Antibody mutants against a RuvB C-terminal winged helix domain

The binder, an antibody Fv, covers a surface made mostly of loops, with a helix at its edge, on a RuvB C-terminal winged helix domain-containing protein from Thermoprotei. All structures and binding outcomes here come from a structure prediction model, not from experiments.

Target sequence: MPCRRSNPLDETGKAILKALNELNKPAGCKEIAEKAGLETRKVMGKIRSLLNNGFIERPEKGRYIITEKGRQAVA

Starting binder: VH: QVQLVQSGAEVKKPGASVKVSCKAFGYTSIDAVIHWVRQAPGQGLEWVGWIYLKYGITNYAQKFQGRVTMTRDTSISTAYMELSRLRSDDTAVYYCARAQHSTSSFPIWGQGTMVTVSS VL: DIQMTQSPSSVSASVGDRVTIACRASESIDDDLNWYQQRPGKAPQLLIYAASNLQSGVPSRFSGSGSGTDFTLTINSLQPEDFATYYCQQDDKSPFTFGGGTKLEIK

Backbone model:
């Protein structure tokens, strides 16, 4: 899938990771969106790419945490 | 590659507490989520809760609220589960497990710790 | 809490048989259903995650299907090592409940 939109670390992806890093807790898409200044649906649309590439983890459905890989990506 | 190694079997009296450890080998990450699942002899599996190692954030099954405490020491890649006010129906093998990133399925389990509560 | 009902509680089968095991959730869990094998005295081992995805290292004779509330685990051409207890588990929402188990015995 050679498409710019498949990039997990575009502006949206990095904003999500920074928001999760600042939240210091597992968070849902609405809470992430509020912290990041994004629309909730944009967060929802990026979450799977971040999960699949190991930048975030999901301890429960709808609750996400940043991984060490994700933290390094926005350091 | 990742292995979870748990502390040894425990025998306790009713009213006591037990603390089980779960040490990770191979790959260790402070962002890991460790789950605890128990199994009474001859019975099925029962989820106890999880701990997010980096910040010590927990979620416990309601059944164990007020009696279970999960902690960690990230410097030695170890999670702990403490169960207080033990009773005979807490007799079980206690497992730690590590979930996959995208699901709360458990590809990696510790060997289990038998906790026996008897008077 | 989401209740997970497995059936049958036990099944007797021969090497080479095809066996299906059912798991039903008390409410829709989409495809958030996992299957485990447990041999006596051992920790459970993940077979299938997200209803139908085969875990790495698991033989292709295992397969899972279903969505919503009704799920099946199928074992094609049973092998001697497949005689164990099987559990389903939902990971849709906590507490992450397990089915009661299905013991697969040699006939």
């Amino acid at each position: 899938m050679p498409c710019r939109r498949s990039n997990p670390l575009d502006e949206t992806g990095k904003a999500i990771l920074k928001a999760l890093n600042e939240l210091n807790k597992p968070a849902g898409c609405k809470e992430i969106a509020e912290k990041a200044g994004l629309e909730t649906r944009k967060v929802m649309g990026k979450i799977r790419s971040l999960l699949n590439n190991g930048f975030i983890e999901r301890p429960e459905k709808g609750r996400y945490i940043i991984t060490e890989k994700g933290r390094q990506a926005v350091a | 590659q990742v292995q979870l190694v748990q502390s040894g079997a425990e025998v306790k009296k009713p009213g006591a507490s037990v603390k089980v450890s779960c040490k990770a080998f191979g790959y260790t990450s402070i962002d890991a989520v460790i789950h605890w699942v128990r199994q009474a002899p001859g019975q099925g599996l029962e989820w106890v809760g999880w701990i997010y190692l980096k910040y010590g954030i927990t979620n416990y099954a309601q059944k164990f609220q007020g009696r279970v405490t999960m902690t960690r020491d990230t410097s030695i890649s170890t999670a702990y589960m403490e169960l207080s006010r033990l009773r005979s129906d807490d007799t079980a093998v206690y497992y730690c497990a590590r979930a996959q990133h995208s699901t709360s399925s458990f590809p990696i389990w510790g060997q289990g710790t038998m906790v026996t509560v008897s008077s | 809490d989401i209740q997970m009902t497995q059936s049958p509680s036990s099944v007797s089968a021969s090497v080479g048989d095809r066996v299906t095991i059912a798991c039903r959730a008390s409410e829709s869990i989409d495809d958030d259903l996992n299957w485990y094998q447990q041999r006596p005295g051992k920790a459970p081992q993940l077979l299938i995650y997200a209803a139908s995805n085969l875990q790495s290292g698991v033989p292709s004779r295992f397969s899972g299907s279903g969505s919503g509330t009704d799920f099946t685990l199928t074992i094609n051409s049973l092998q001697p090592e497949d005689f164990a207890t099987y559990y389903c588990q939902q990971d849709d929402k906590s507490p992450f409940t397990f089915g009661g188990g299905t013991k697969l015995e040699i006939k």

Binder residues carry HC (heavy chain) or LC (light chain), and unlabelled residues are the target's. Numbering runs sequentially along each chain, not by an antibody scheme. Each mutant is made from and compared with the reference, the best design so far, initially the starting binder.

Weaker or stronger: the binder with LC D92Q?

Prediction: Weaker. LC Asp92, in CDR-L3, forms a salt bridge with target Lys61, which neutral glutamine cannot do. The mutant has no reliable pose, so blaming the lost charge is an inference.

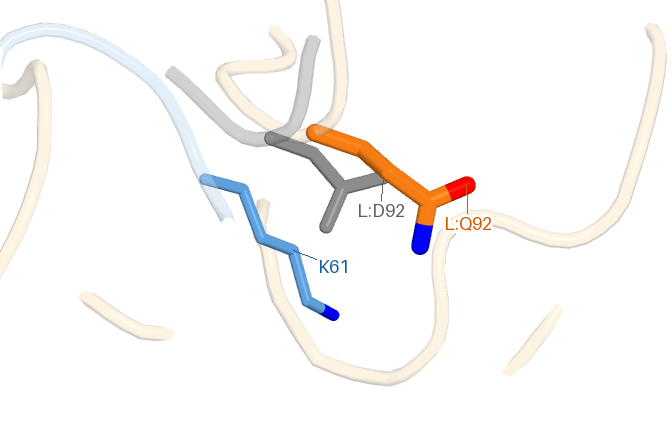
LC D92Q beside target Lys61, with the old side chain gray, the new one orange and the target blue. The close-ups each come from a single predicted structure, whose polar contacts are dashed; the description keeps to bonds found in a majority of the models.

Put plainly, does HC W50I help or harm binding?

Prediction: It harms. HC Trp50, in CDR-H2, lies against Pro59 and Glu60 and hydrogen-bonds to Glu60. The mutant's placement is uncertain, but isoleucine offers neither the broad ring nor its hydrogen-bond donor.

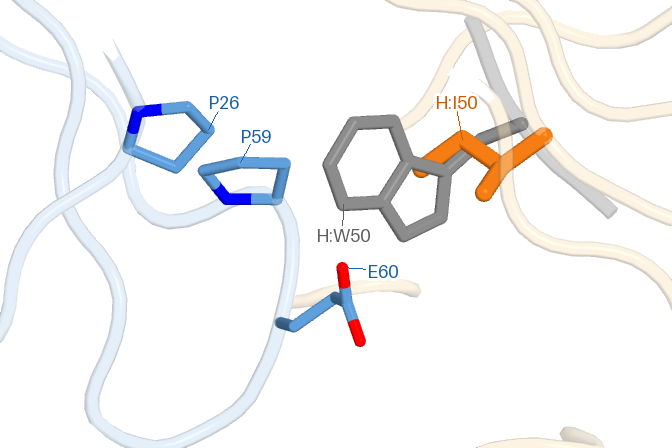
HC W50I with target Pro26, Pro59 and Glu60.

Any binding penalty from HC W50H?

Prediction: Yes, a large one. Histidine keeps a ring and a donor but may be too small to cover Pro59 and Glu60. Without a dependable pose, contacts cannot explain why it fares worse than isoleucine.

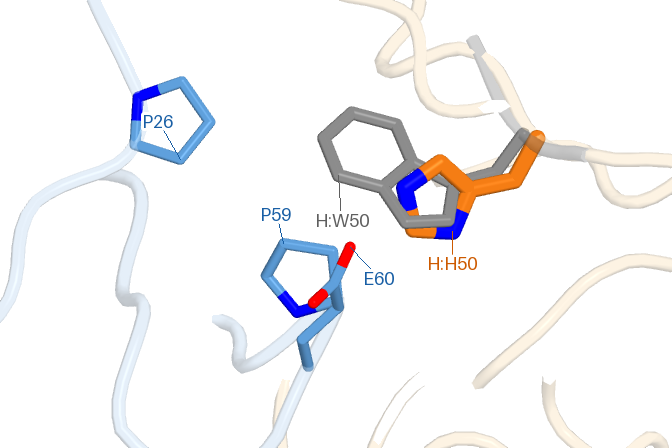
HC W50H laid onto the reference pose, near target Pro26, Pro59 and Glu60.

Is the LC S94K mutant an improvement over the reference?

Prediction: No, a long step backward. LC Ser94, in CDR-L3, hydrogen-bonds to Glu60. Lysine has a complementary charge but may be too long for this spot; its contacts remain unresolved.

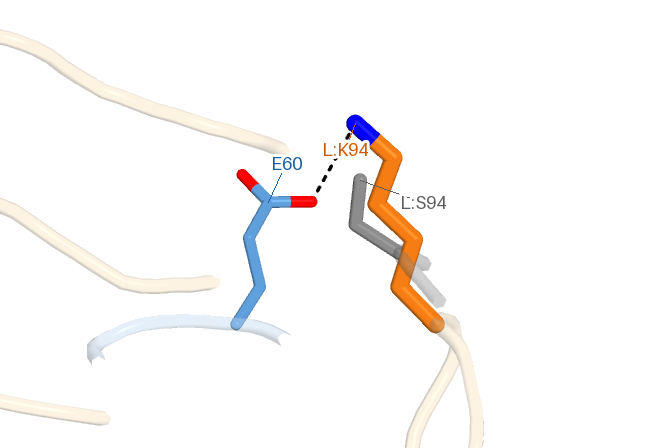
LC S94K beside target Glu60.

Could HC I57V give the binder a tighter hold?

Prediction: No, the hold stays similar. HC Ile57, in CDR-H2, rests on Lys25 and Pro26. Valine keeps Pro26 while HC Tyr52 picks up Lys25, which may offset the trimming. Isoleucine stays in the reference.

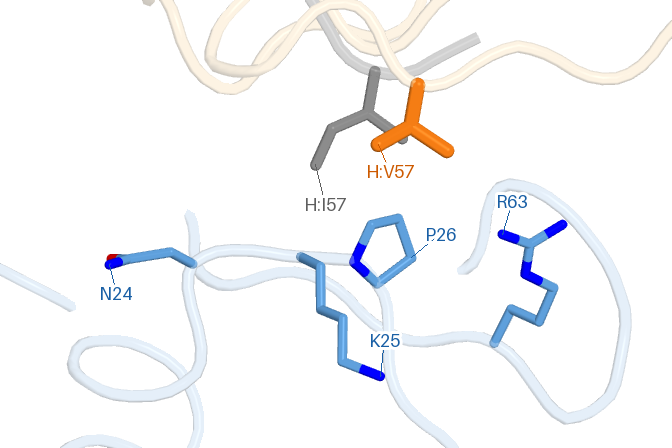
HC I57V with target Asn24, Lys25 and Pro26.

Weaker or stronger: the binder with HC H101W?

Prediction: Weaker. HC His101, in CDR-H3, lies against Glu57, hydrogen-bonds to it, and bonds backbone to backbone with Arg58. The mutant cannot be placed with confidence; the bulkier ring probably fails to reproduce this polar fit.

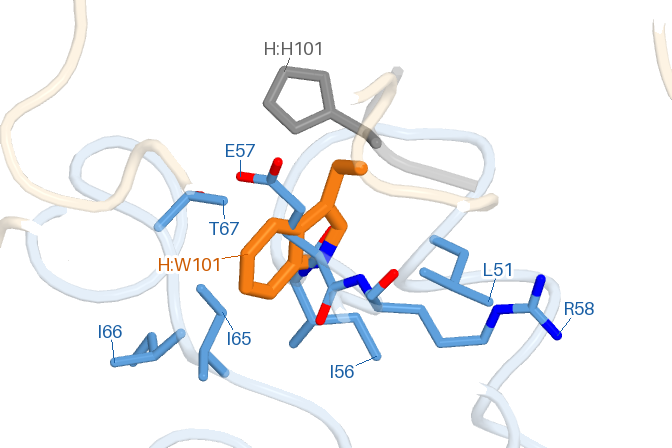
HC H101W laid onto the reference pose, near target Leu51, Glu57 and Arg58.

Does LC D30E help or harm binding?

Prediction: Neither, really. Both acids at this CDR-L1 position form a salt bridge with Lys61, suggesting that the flexible lysine accommodates either length. HC Ser102 gains a contact with Leu51, without evident benefit. The reference is unchanged.

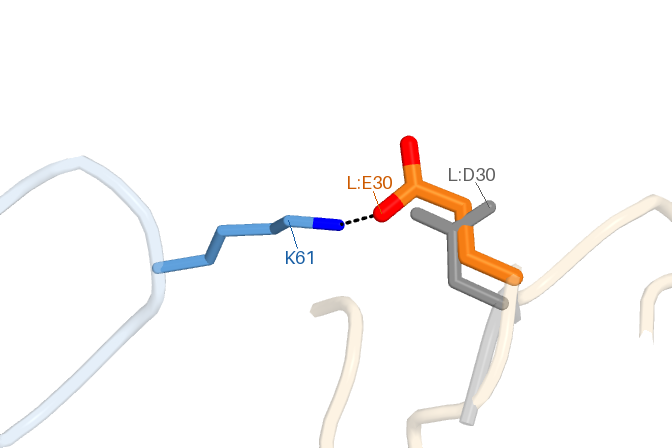
LC D30E beside target Lys61.

Any binding penalty from HC V33K?

Prediction: None, and no bonus either. HC Val33, in CDR-H1, touches Pro59; lysine does too, adding a hydrogen bond to its backbone. The pose shifts, however: HC Ser104 loses its own bond to that backbone, and HC Asp31 loses its packing on Thr67 and its bond to Glu68's backbone. Gains and losses seem to cancel, and valine stays.

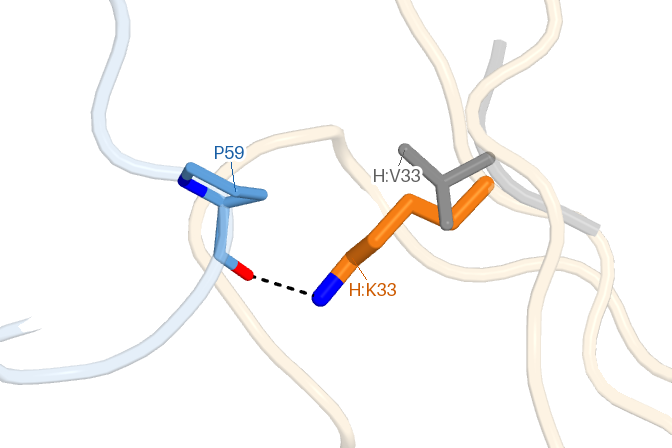
HC V33K beside target Pro59, with the old binder laid onto the new pose.

Is the HC Y55Q mutant an improvement over the reference?

Prediction: No, it's on par. HC Tyr55, in CDR-H2, touches and hydrogen-bonds to Asn24. Glutamine also touches Asn24 and bonds to its backbone, so the ring appears dispensable. The edit is not kept.

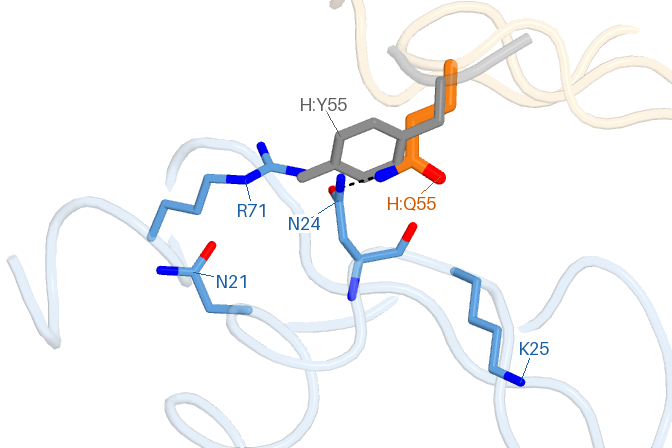
HC Y55Q with target Asn21, Asn24, Lys25 and Arg71.

Could HC K54F give the binder a tighter hold?

Prediction: Yes, a tighter hold. HC Lys54, in CDR-H2, presses a positive charge against the equally positive Arg71. Phenylalanine instead settles on Thr67 and Glu68, while HC Tyr52 gains contact with Glu57, and HC Tyr55 with Ile65 and Ile66. Relieved repulsion and added packing probably both contribute. This mutant becomes the reference.

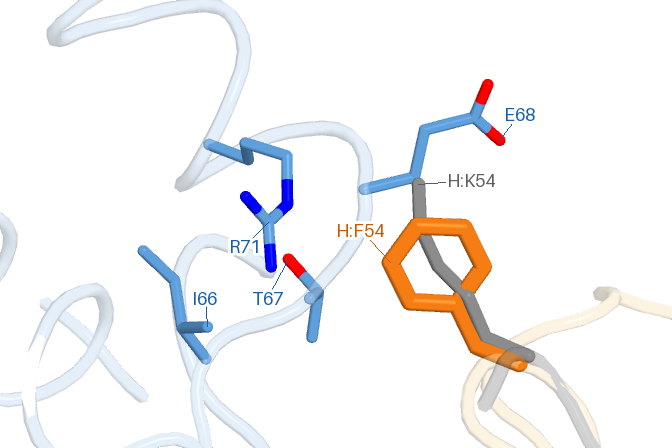
HC K54F near target Thr67, Glu68 and Arg71, with the old binder laid onto the new pose.

Weaker or stronger: this new reference with LC S94K?

Prediction: Much weaker. Lysine replaces serine's hydrogen bond to Glu60 with packing and a salt bridge, so the local contacts do not explain the drop. Elsewhere, HC Tyr52 loses packing on Glu57, LC Asp32 loses packing on Lys61, and HC Tyr55 loses a bond to Arg71. Accommodating the long side chain may disturb the wider interface.

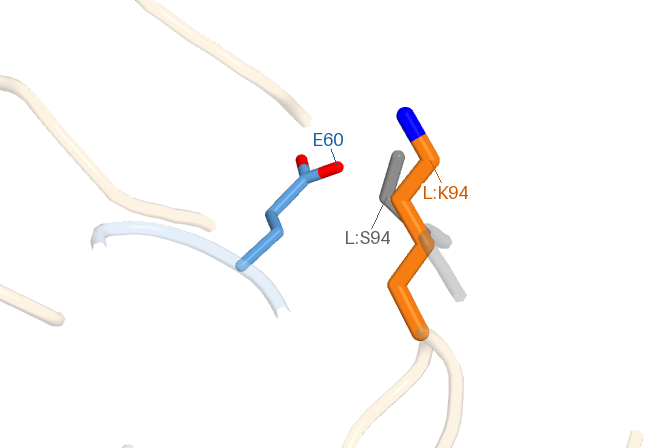
LC S94K with target Glu60.

Put plainly, does HC I57D help or harm binding?

Prediction: It harms greatly. Aspartate still touches Pro26, but neighbouring packing fades, including HC Tyr52 on Glu57 and HC Tyr55 on Ile65. Since valine is tolerated, the likely cost is stripping water from a charged group against a nonpolar proline ring.

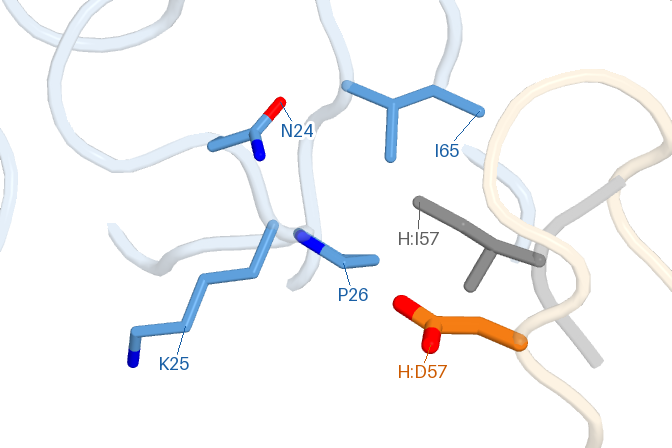
HC I57D with target Lys25, Pro26 and Ile65.

Any binding penalty from HC S102G?

Prediction: None; it's a large bonus. The backbone of HC Ser102, in CDR-H3, hydrogen-bonds to Arg58, whereas glycine's backbone reaches both Glu57 and Arg58. Having no side chain may let the loop bend closer. HC Asp31 also gains packing on Glu68 and a salt bridge with Arg71, although some contacts, such as HC Val33 on Pro59, disappear. The edit joins HC K54F in the reference.

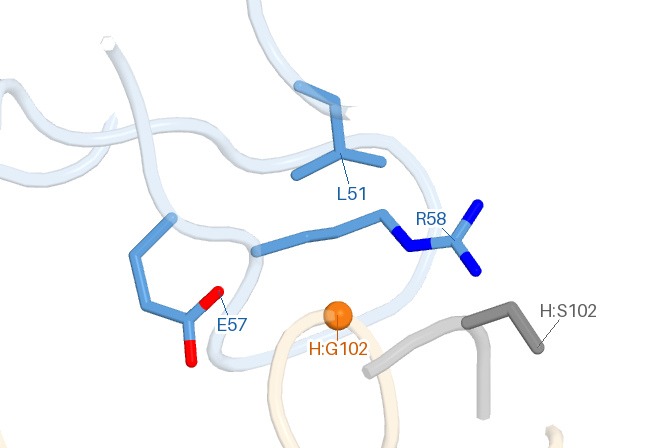
HC S102G with target Leu51, Glu57 and Arg58.

Is the HC D31R mutant an improvement over the reference?

Prediction: No, a major step backward. HC Asp31, in CDR-H1, sits on Thr67 and Glu68 despite the latter's like charge, bonds to Glu68's backbone and pairs with Arg71. Arginine trades all this for a salt bridge with Glu57. The pose shifts, and HC Tyr52 loses its bond to Ile66's backbone. The new charge pair apparently cannot repay those losses.

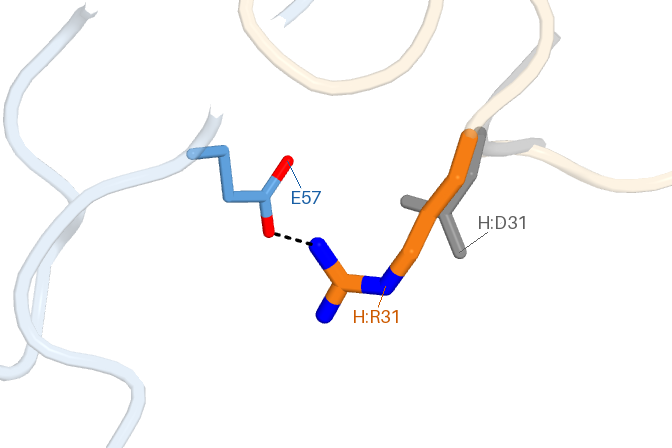
HC D31R beside target Glu57, with the old binder laid onto the new pose.

Could HC H101L give the binder a tighter hold?

Prediction: No, a far looser hold. In this reference, HC His101 lies against Glu57 and hydrogen-bonds to both it and the backbone of Leu51. Leucine only grazes them, and its side chain cannot form hydrogen bonds. Together with the tryptophan mutant, this suggests a need for a compact polar ring.

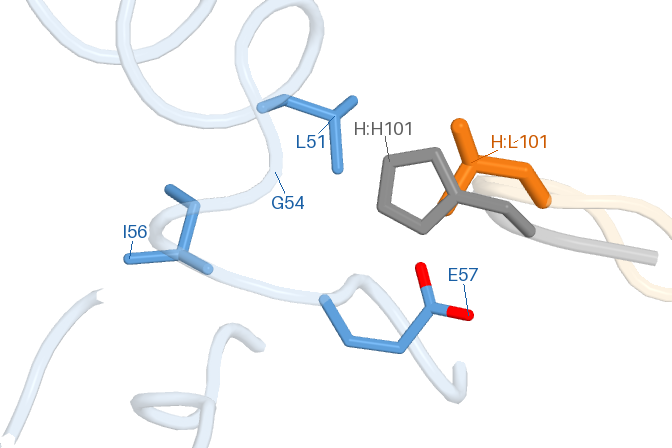
HC H101L with target Leu51, Gly54, Ile56 and Glu57.

Weaker or stronger: the binder with HC W50N?

Prediction: Much weaker. Where tryptophan covers Pro59 and Glu60, asparagine makes no lasting contact. HC Tyr52 also loses its bond to Ile66's backbone, and HC Ile57 leaves Pro26. As with isoleucine and histidine, a smaller residue seems unable to fill the space.

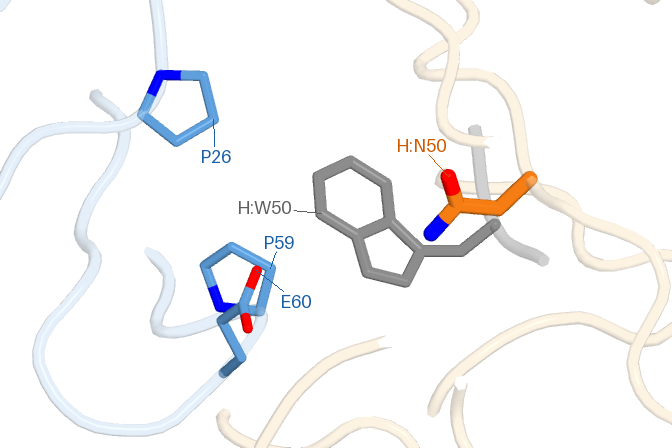
HC W50N with target Pro26, Pro59 and Glu60.

Does HC Y55L help or harm binding?

Prediction: It helps. Leucine gives up tyrosine's hydrogen bond to Asn24 but keeps the packing on Asn24 and Ile65. HC Phe54 gains contact with Thr67 and Glu68, while HC Asp31 loses its salt bridge with Arg71. A compact nonpolar side chain may let the neighbouring ring seat better. This mutant becomes the reference.

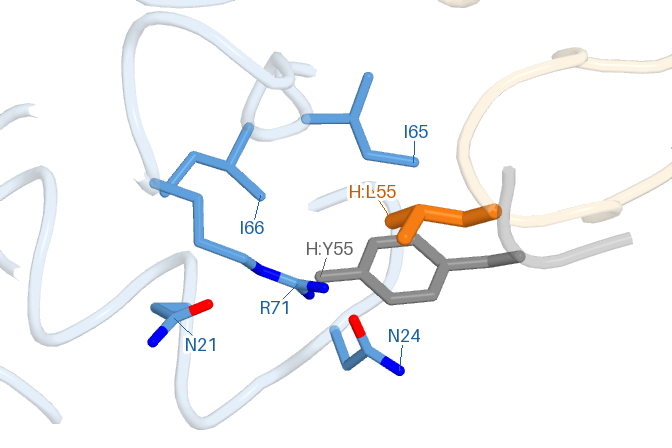
HC Y55L with target Asn24, Ile65, Ile66 and Arg71.

The best design overall is HC K54F/Y55L/S102G, which has a confidently modelled interface and is predicted to bind far better than the starting binder.

Final binder: VH: QVQLVQSGAEVKKPGASVKVSCKAFGYTSIDAVIHWVRQAPGQGLEWVGWIYLFLGITNYAQKFQGRVTMTRDTSISTAYMELSRLRSDDTAVYYCARAQHGTSSFPIWGQGTMVTVSS VL: DIQMTQSPSSVSASVGDRVTIACRASESIDDDLNWYQQRPGKAPQLLIYAASNLQSGVPSRFSGSGSGTDFTLTINSLQPEDFATYYCQQDDKSPFTFGGGTKLEIK

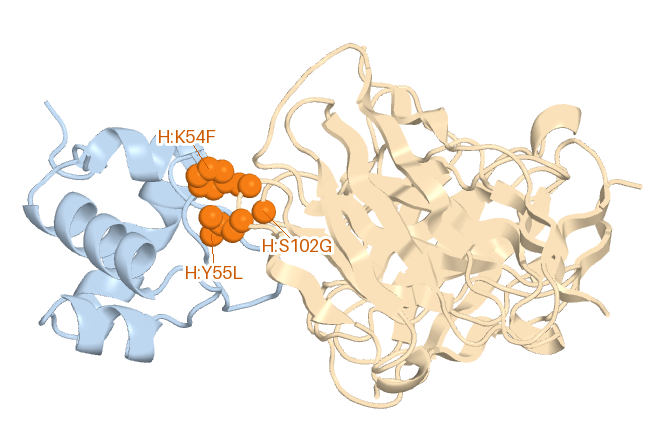
The final complex, with the target pale blue, the binder pale orange and side chains that differ from the start as orange spheres.

The predictions favor a binder built around the target loop from Glu57 to Lys61. That loop is best served by the broad ring of HC Trp50 over Pro59 and Glu60, the polar ring of HC His101 at Glu57, and the bare backbone of HC Gly102 beside Glu57 and Arg58. Small, polar LC Ser94 suits Glu60, while acids at LC positions 30, 32 and 92 surround Lys61. Alongside, the predictions favor nonpolar packing: HC Phe54 on Thr67, Glu68 and Arg71, HC Leu55 on Asn24 and Ile65, and isoleucine or valine at HC position 57 on Pro26. HC Asp31 and HC Tyr52 add bonds to the target's backbone.

The changes they disfavor are shrinking HC Trp50, putting leucine or tryptophan in place of HC His101, neutralizing LC Asp92, placing an acid against Pro26, and leaving a lysine beside Arg71. Long basic side chains at HC position 31 or LC position 94 are also expected to weaken binding, even when they form a salt bridge.